Side-chain changes in a minibinder against a bacterial DUF2769 domain-containing protein

The surface covered on the target, a bacterial DUF2769 domain-containing protein, consisted of two methionine-rich patches, one largely helical and the other largely loop, with charged and polar residues alongside. The starting binder, 83 residues long, laid two helices across it.

Target sequence: MAVKPIPFNTETVMKCQCTKCPVQADSACVKGKMSGMKAAMMKNPLQKEDVPGMYCSTGRATCGDTDFSKMCICMTCPIWEEYKLAEGKPMGYFCRDGASM

Starting binder sequence: SNLLDKFFFKMMVEDIIHKILQPVYDKHNKIIKKIVKIIKKKTGREKDKEYEHELQDKLQEIFFKPMRKIIKKMHKILVKILQ

Early in helix 1, binder L3, L4, F7, F8 and M11 covered the patch around target M14, M34, M37 and M41. Binder Y25, later in that helix, joined F63, F64 and R68 of helix 2 on the patch formed by target M71, I73, M75 and T76.

All structures and outcomes were computed, and none was tested by experiment. Each round made one or more changes to the binder that was then the running best, and these were carried forward only where stated.

Round 1. H53Y+F64Y+I71V was predicted to diminish binding greatly relative to the starting design. In helix 2, binder F64 had rested on target M71, I73, M75 and T76, binder I71 had met target T76, and binder H53 had only grazed target R96. The variant could not be placed reliably. A hydroxyl at position 64 may have suited the mostly nonpolar patch poorly, but that change was not tested alone.

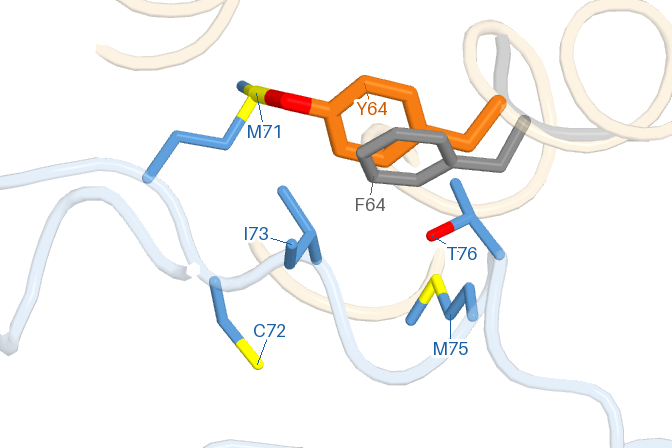
F64Y, with the old side chain in gray, the new one in orange, and target M71, I73, M75 and T76 in blue. Each close-up shows one of several predicted models, with close polar atoms joined by dashes; only those that persist from model to model count as bonds in the text.

Round 2. E14D left predicted binding about the same and was not kept. The shorter acid in helix 1 preserved the hydrogen bond to target Q17 but no longer lay against target Q17 and K20, suggesting that this packing contributed little.

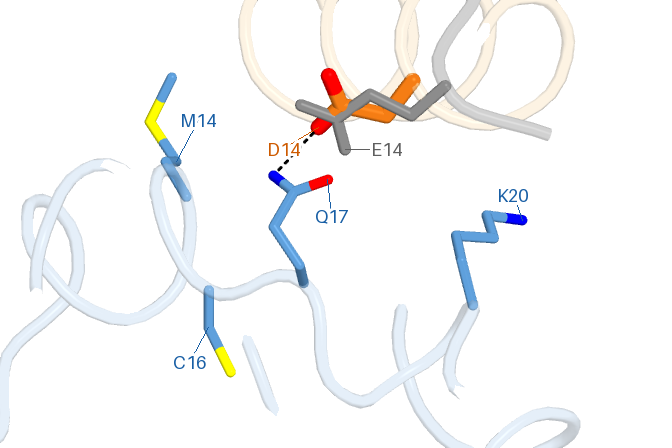
E14D beside target M14, C16, Q17 and K20.

Round 3. Predicted binding diminished with Y25F+E54I+F63L. Binder Y25 and F63 had contacted target I73 and M71, respectively, while binder E54 had hardly reached target K89. The changes removed a hydroxyl, a charge and an aromatic ring, and without a dependable model of the complex their effects could not be separated.

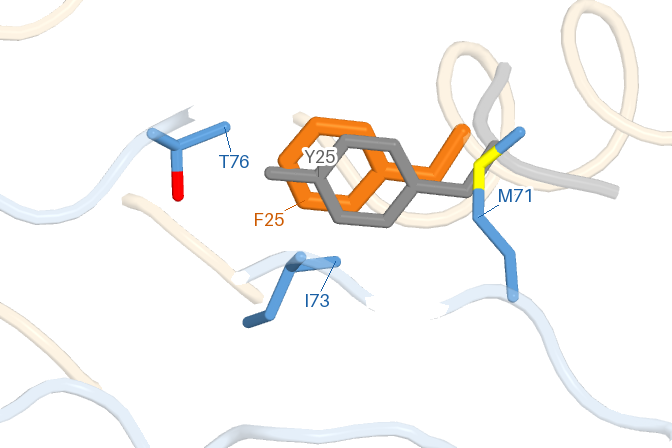
Y25F near target M71, I73 and T76.

Round 4. Y25L alone was predicted to diminish binding. The binder's tyrosine had leaned on target I73, and the leucine variant had no well-defined placement. Because leucine is also hydrophobic, the site probably depended on something more particular, such as the tyrosine's reach, flat ring or hydroxyl.

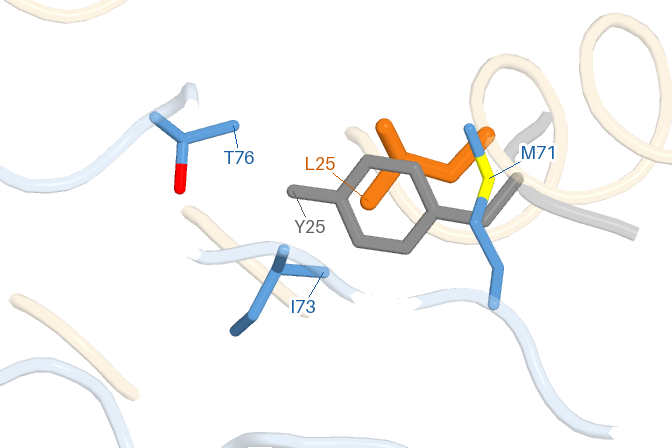
Y25L near target M71, I73 and T76.

Round 5. K6R+F64S+R68M diminished predicted binding. Binder K6 had been marginal to target M14, but binder R68 had hydrogen-bonded to the backbone of target M75 and formed a salt bridge with target E81. Methionine could supply neither interaction, and serine removed most of the nonpolar bulk at position 64. Either loss might explain why no convincing complex emerged.

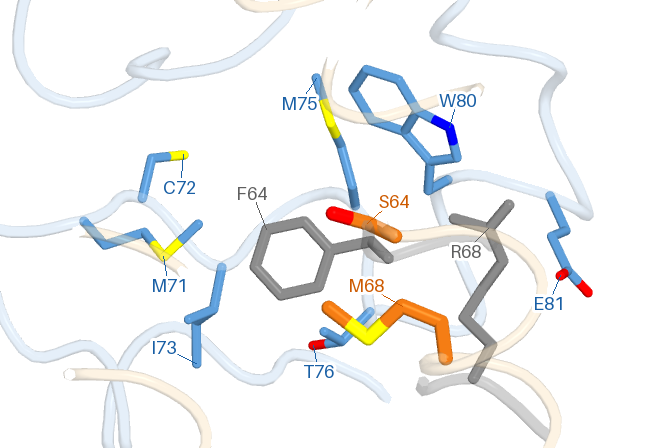
R68M and F64S, laid onto the earlier design's pose, with target M71, I73, M75, T76 and E81.

Round 6. E14Y+D15T+I71S was predicted to diminish binding sharply. Binder E14 and D15 had both met target K20, the latter through a salt bridge, and binder I71 had rested on target T76. The variant's placement was uncertain, although removing both acids beside a lysine was a plausible cost.

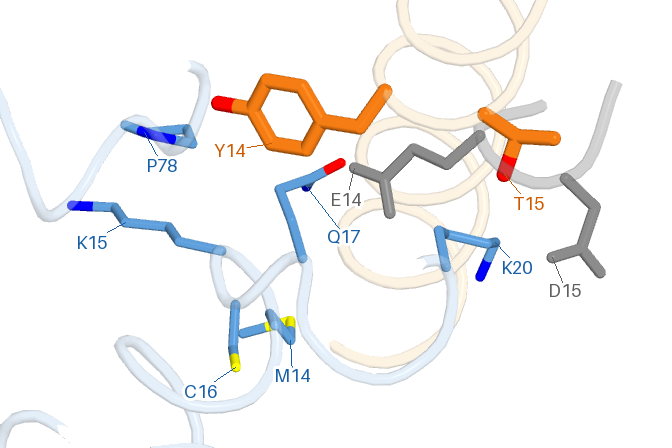
E14Y and D15T near target M14, Q17 and K20.

Round 7. With L4F+R68E+I71R, modelled binding was greatly diminished. Binder L4 had fitted against target K38, M41 and M42, where a rigid ring may have been awkward. At binder position 68, an acid replaced the partner of target E81 and could have turned attraction into repulsion. No trustworthy pose was available to check either idea.

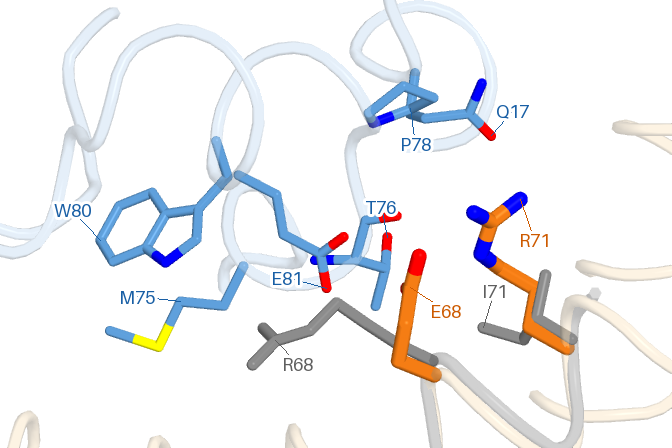
R68E and I71R, superimposed on the earlier design's pose, with target M75, T76, P78 and E81.

Round 8. Y25L+F64W+R68T was also expected to diminish binding greatly. It repeated the unfavorable leucine at binder position 25, enlarged the ring facing target I73 and M75, and removed the arginine that had reached target E81. The new contacts could not be established, so crowding by tryptophan remained only a possibility.

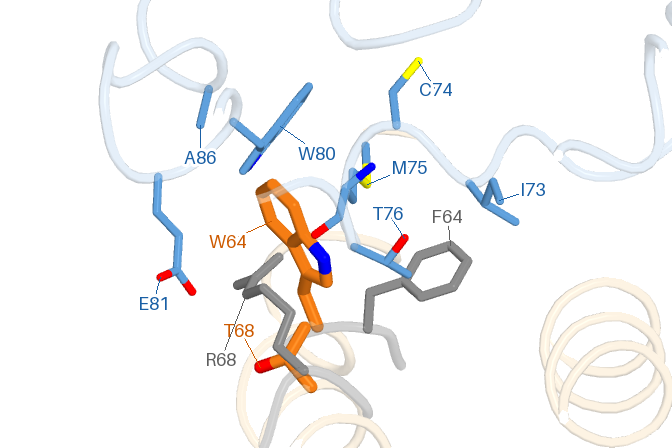
F64W and R68T, laid onto the earlier design's pose, with target I73, M75, T76, W80 and E81.

Round 9. F7N+E14W+F64G markedly diminished computed binding. Binder F7 had covered target V13, M14, M37 and M41, much as binder F64 had covered the other patch. Stripping a ring from each, while placing a bulky tryptophan near target K20, probably weakened both ends of the interface. No reliable arrangement was found.

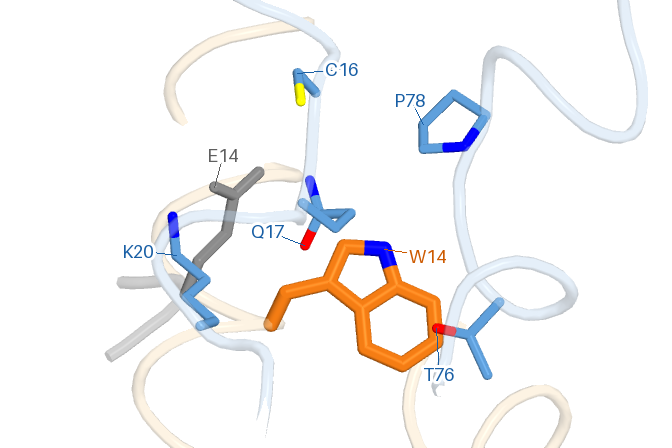
E14W near target C16, Q17, K20, T76 and P78.

Round 10. F64L was predicted to boost binding and became the running best. Like the phenylalanine, the leucine sat against target M71, I73, M75 and T76. Elsewhere, binder Y25 gained contact with target P22, and binder Q60 lost contact with target M75. With its partners unchanged, the smaller, branched side chain may simply have fitted better while keeping the patch covered.

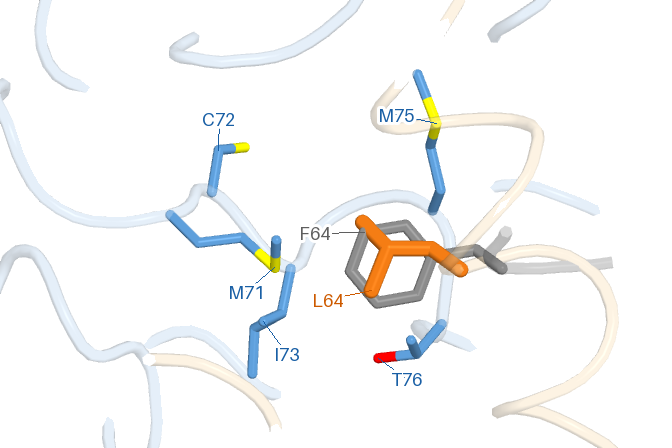
F64L among target M71, C72, I73, M75 and T76.

Round 11. H53R+Q56E+D57N gave a further predicted boost and was carried forward. Where histidine had made no steady contact, binder R53 hydrogen-bonded to the backbone of target M91 and lay along target M91 and Y93, despite the like charge of target R96 nearby. Binder position 57 shifted from target M91 to M75, while position 56 still only brushed target Y93. In helix 1, binder E14 exchanged its hydrogen bond to target Q17 for a salt bridge with target K20. The arginine's reach was a likely contributor, although it was not isolated.

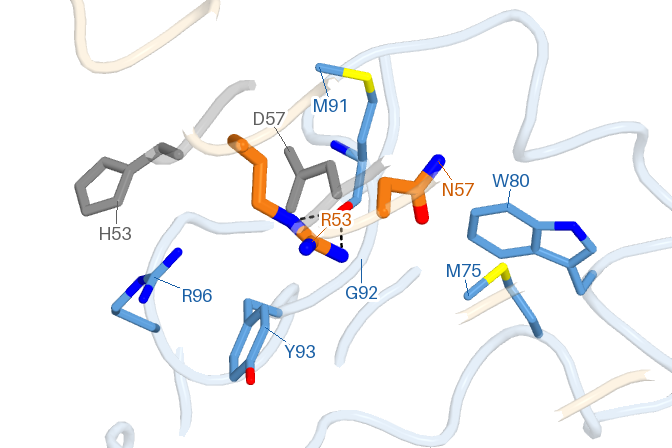
H53R and D57N with target M75, M91, Y93 and R96.

Round 12. Against this running best, D15E+Y25F+R53W was predicted to diminish binding greatly. Binder W53 lay against target R96 and lacked the arginine's backbone hydrogen bond to target M91. Binder F25 retained target P22 and I73, and binder E15 scarcely reached target K20. Salt bridges from binder E14 and E50 to target K20 and K89, respectively, also disappeared, so lost polar contacts may have been responsible.

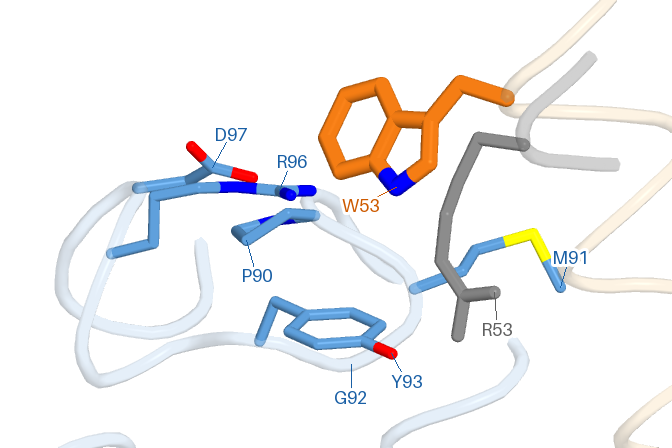
R53W beside target M91, G92, Y93 and R96.

Round 13. I81L made no appreciable difference to predicted binding and was set aside. Neither side chain, near the end of helix 2, made steady contact with the target.

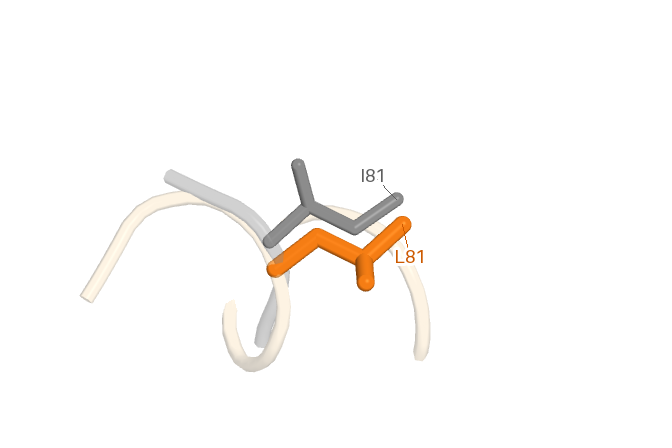
I81L, with no target residue close enough to be drawn.

Round 14. Predicted binding was essentially unchanged by K47D, which was not retained. This binder loop position did not engage the target before or after, which probably explained its tolerance of a charge reversal.

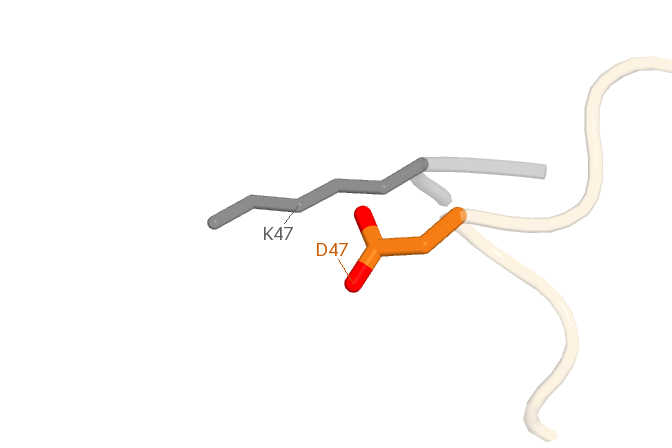
K47D, with no target residue within drawing range.

Round 15. L4K+E14H+R68Y was predicted to diminish binding severely. It put a charge where binder L4 had met target M41 and removed the binder's salt-bridge partners for target K20 and E81. The variant could not be positioned with confidence, and any of these changes may have contributed.

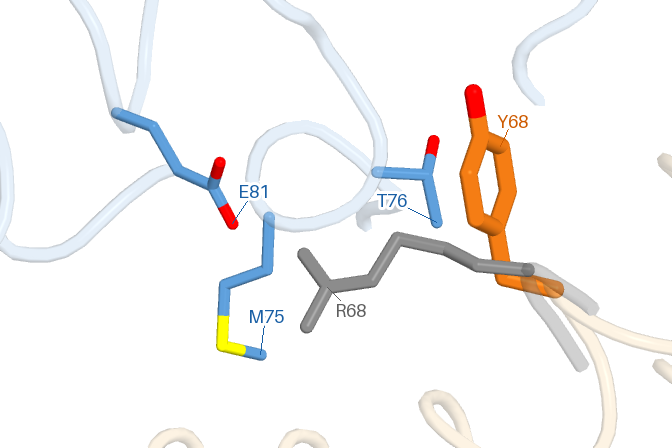
R68Y, overlaid on the earlier design's pose, with target M75, T76 and E81.

Round 16. R53I+N57L+L64Y strongly diminished predicted binding. Binder I53 lost hold of target M91 and Y93, and binder L57 moved from target M75 to M91. Binder Y64 kept the leucine's partners, but binder Y25 left target I73 and binder R68 lost its hydrogen bond to the target M75 backbone. The larger ring may have displaced its neighbors, adding to the loss at position 53.

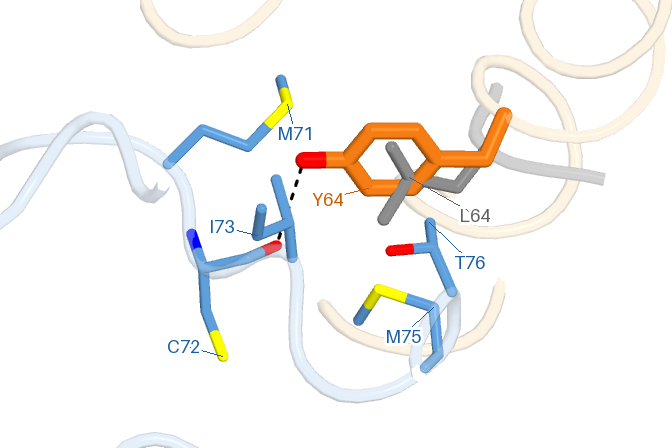
L64Y among target M71, I73, M75 and T76.

Round 17. Binding was expected to diminish with L4A+E50D+R53E. The shorter binder D50 no longer formed a salt bridge with target K89, and binder E53, unable to donate the arginine's hydrogen bond, only skimmed target M91. Binder A4 met target K38 instead of M41. A new hydrogen bond from binder K10 to the target C16 backbone apparently did not compensate.

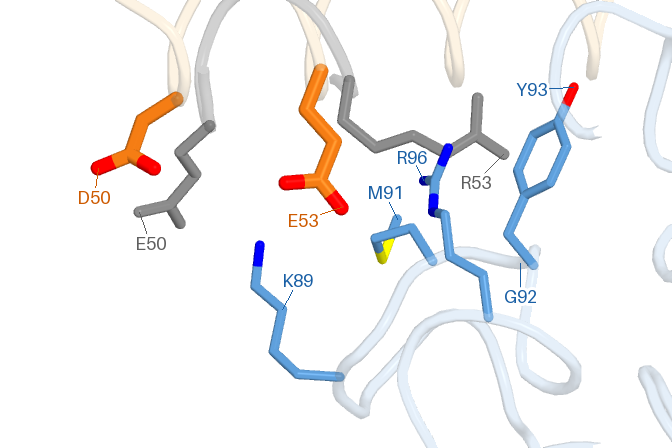
R53E and E50D with target K89, M91, Y93 and R96.

Round 18. Y25F+R53N+F63K was predicted to diminish binding. Binder N53 lost the contacts with target M91 and Y93, perhaps for lack of length, and binder K63 gave up the ring's nonpolar contact with target M71. Binder F25 stayed on target I73 but traded target P22 for M71. No single change could be assigned the decline.

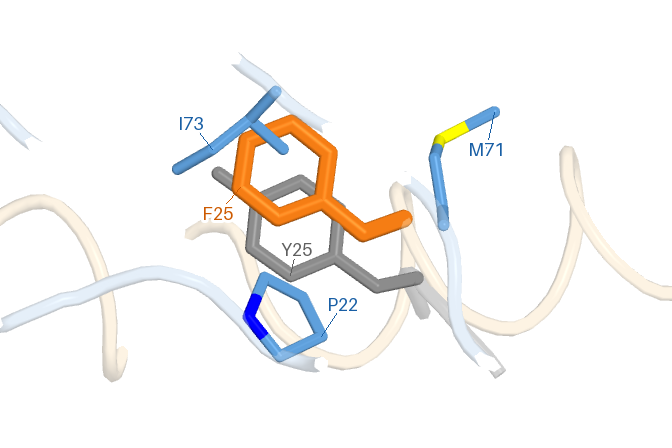
Y25F with target P22, M71 and I73.

Round 19. H18N+P66K+I71K was predicted to boost binding and was kept. The changed residues' own contacts did not explain this: binder N18 largely withdrew from target K20, binder K66 made no steady contact, and binder K71 brought a like charge near target K20. Elsewhere, binder Q22 and Q60 gained hydrogen bonds to target D26 and Y93, respectively, while binder F7 left target M41 and binder Y25 left target I73. Replacing a proline within helix 2 may have let the binder settle differently.

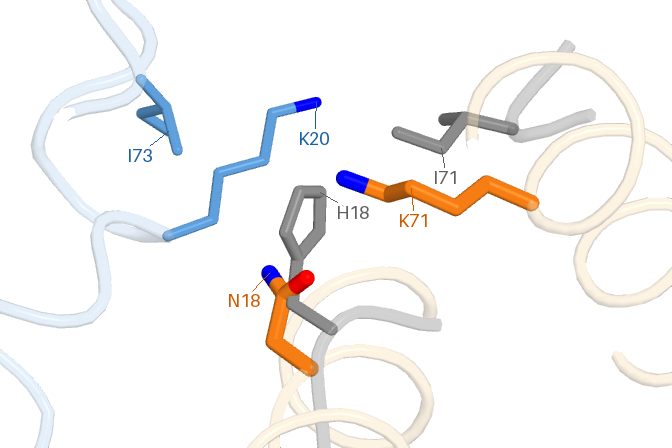
H18N and I71K near target K20 and I73.

The best design overall carried H18N+H53R+Q56E+D57N+F64L+P66K+I71K. Together these changes were predicted to boost binding greatly over the start, with a confidently modelled interface.

Final binder sequence: SNLLDKFFFKMMVEDIINKILQPVYDKHNKIIKKIVKIIKKKTGREKDKEYERELENKLQEIFLKKMRKIKKKMHKILVKILQ

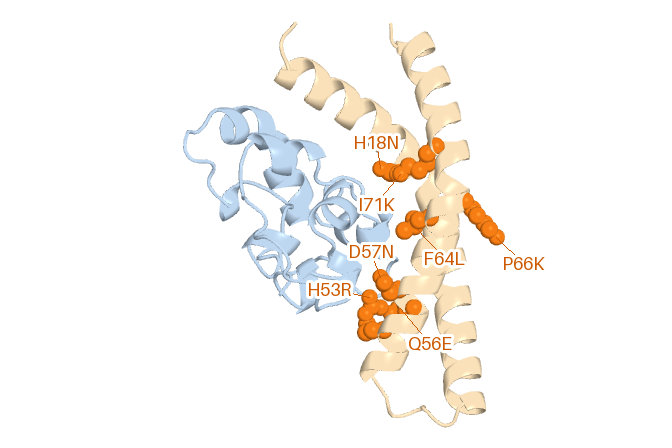
The final complex, with the target in pale blue, the binder in pale orange, and side chains that differ from the start as orange spheres.

The predictions favored nonpolar cover for both patches. Binder L4, F7, F8 and M11 covered target M14, M34, M37 and M41, while binder F63 and L64 together covered target M71, I73 and T76. Single changes gave the firmest preferences: leucine over phenylalanine at binder position 64, and tyrosine over leucine at position 25, which finished against target P22.

Around these patches, the favored design used polar side chains long enough to reach their partners. Binder E14, D26 and E50 paired with target K20, K70 and K89, respectively, binder R53 bonded to the target M91 backbone, and binder Q22 and Q60 added hydrogen bonds. On the weaker evidence of combined changes, the predictions favored keeping binder R53 and R68, although R68 was not among the final contacts. They likewise favored avoiding polar replacements for binder L4, F7 and F63, and both very small residues and larger aromatic ones at position 64.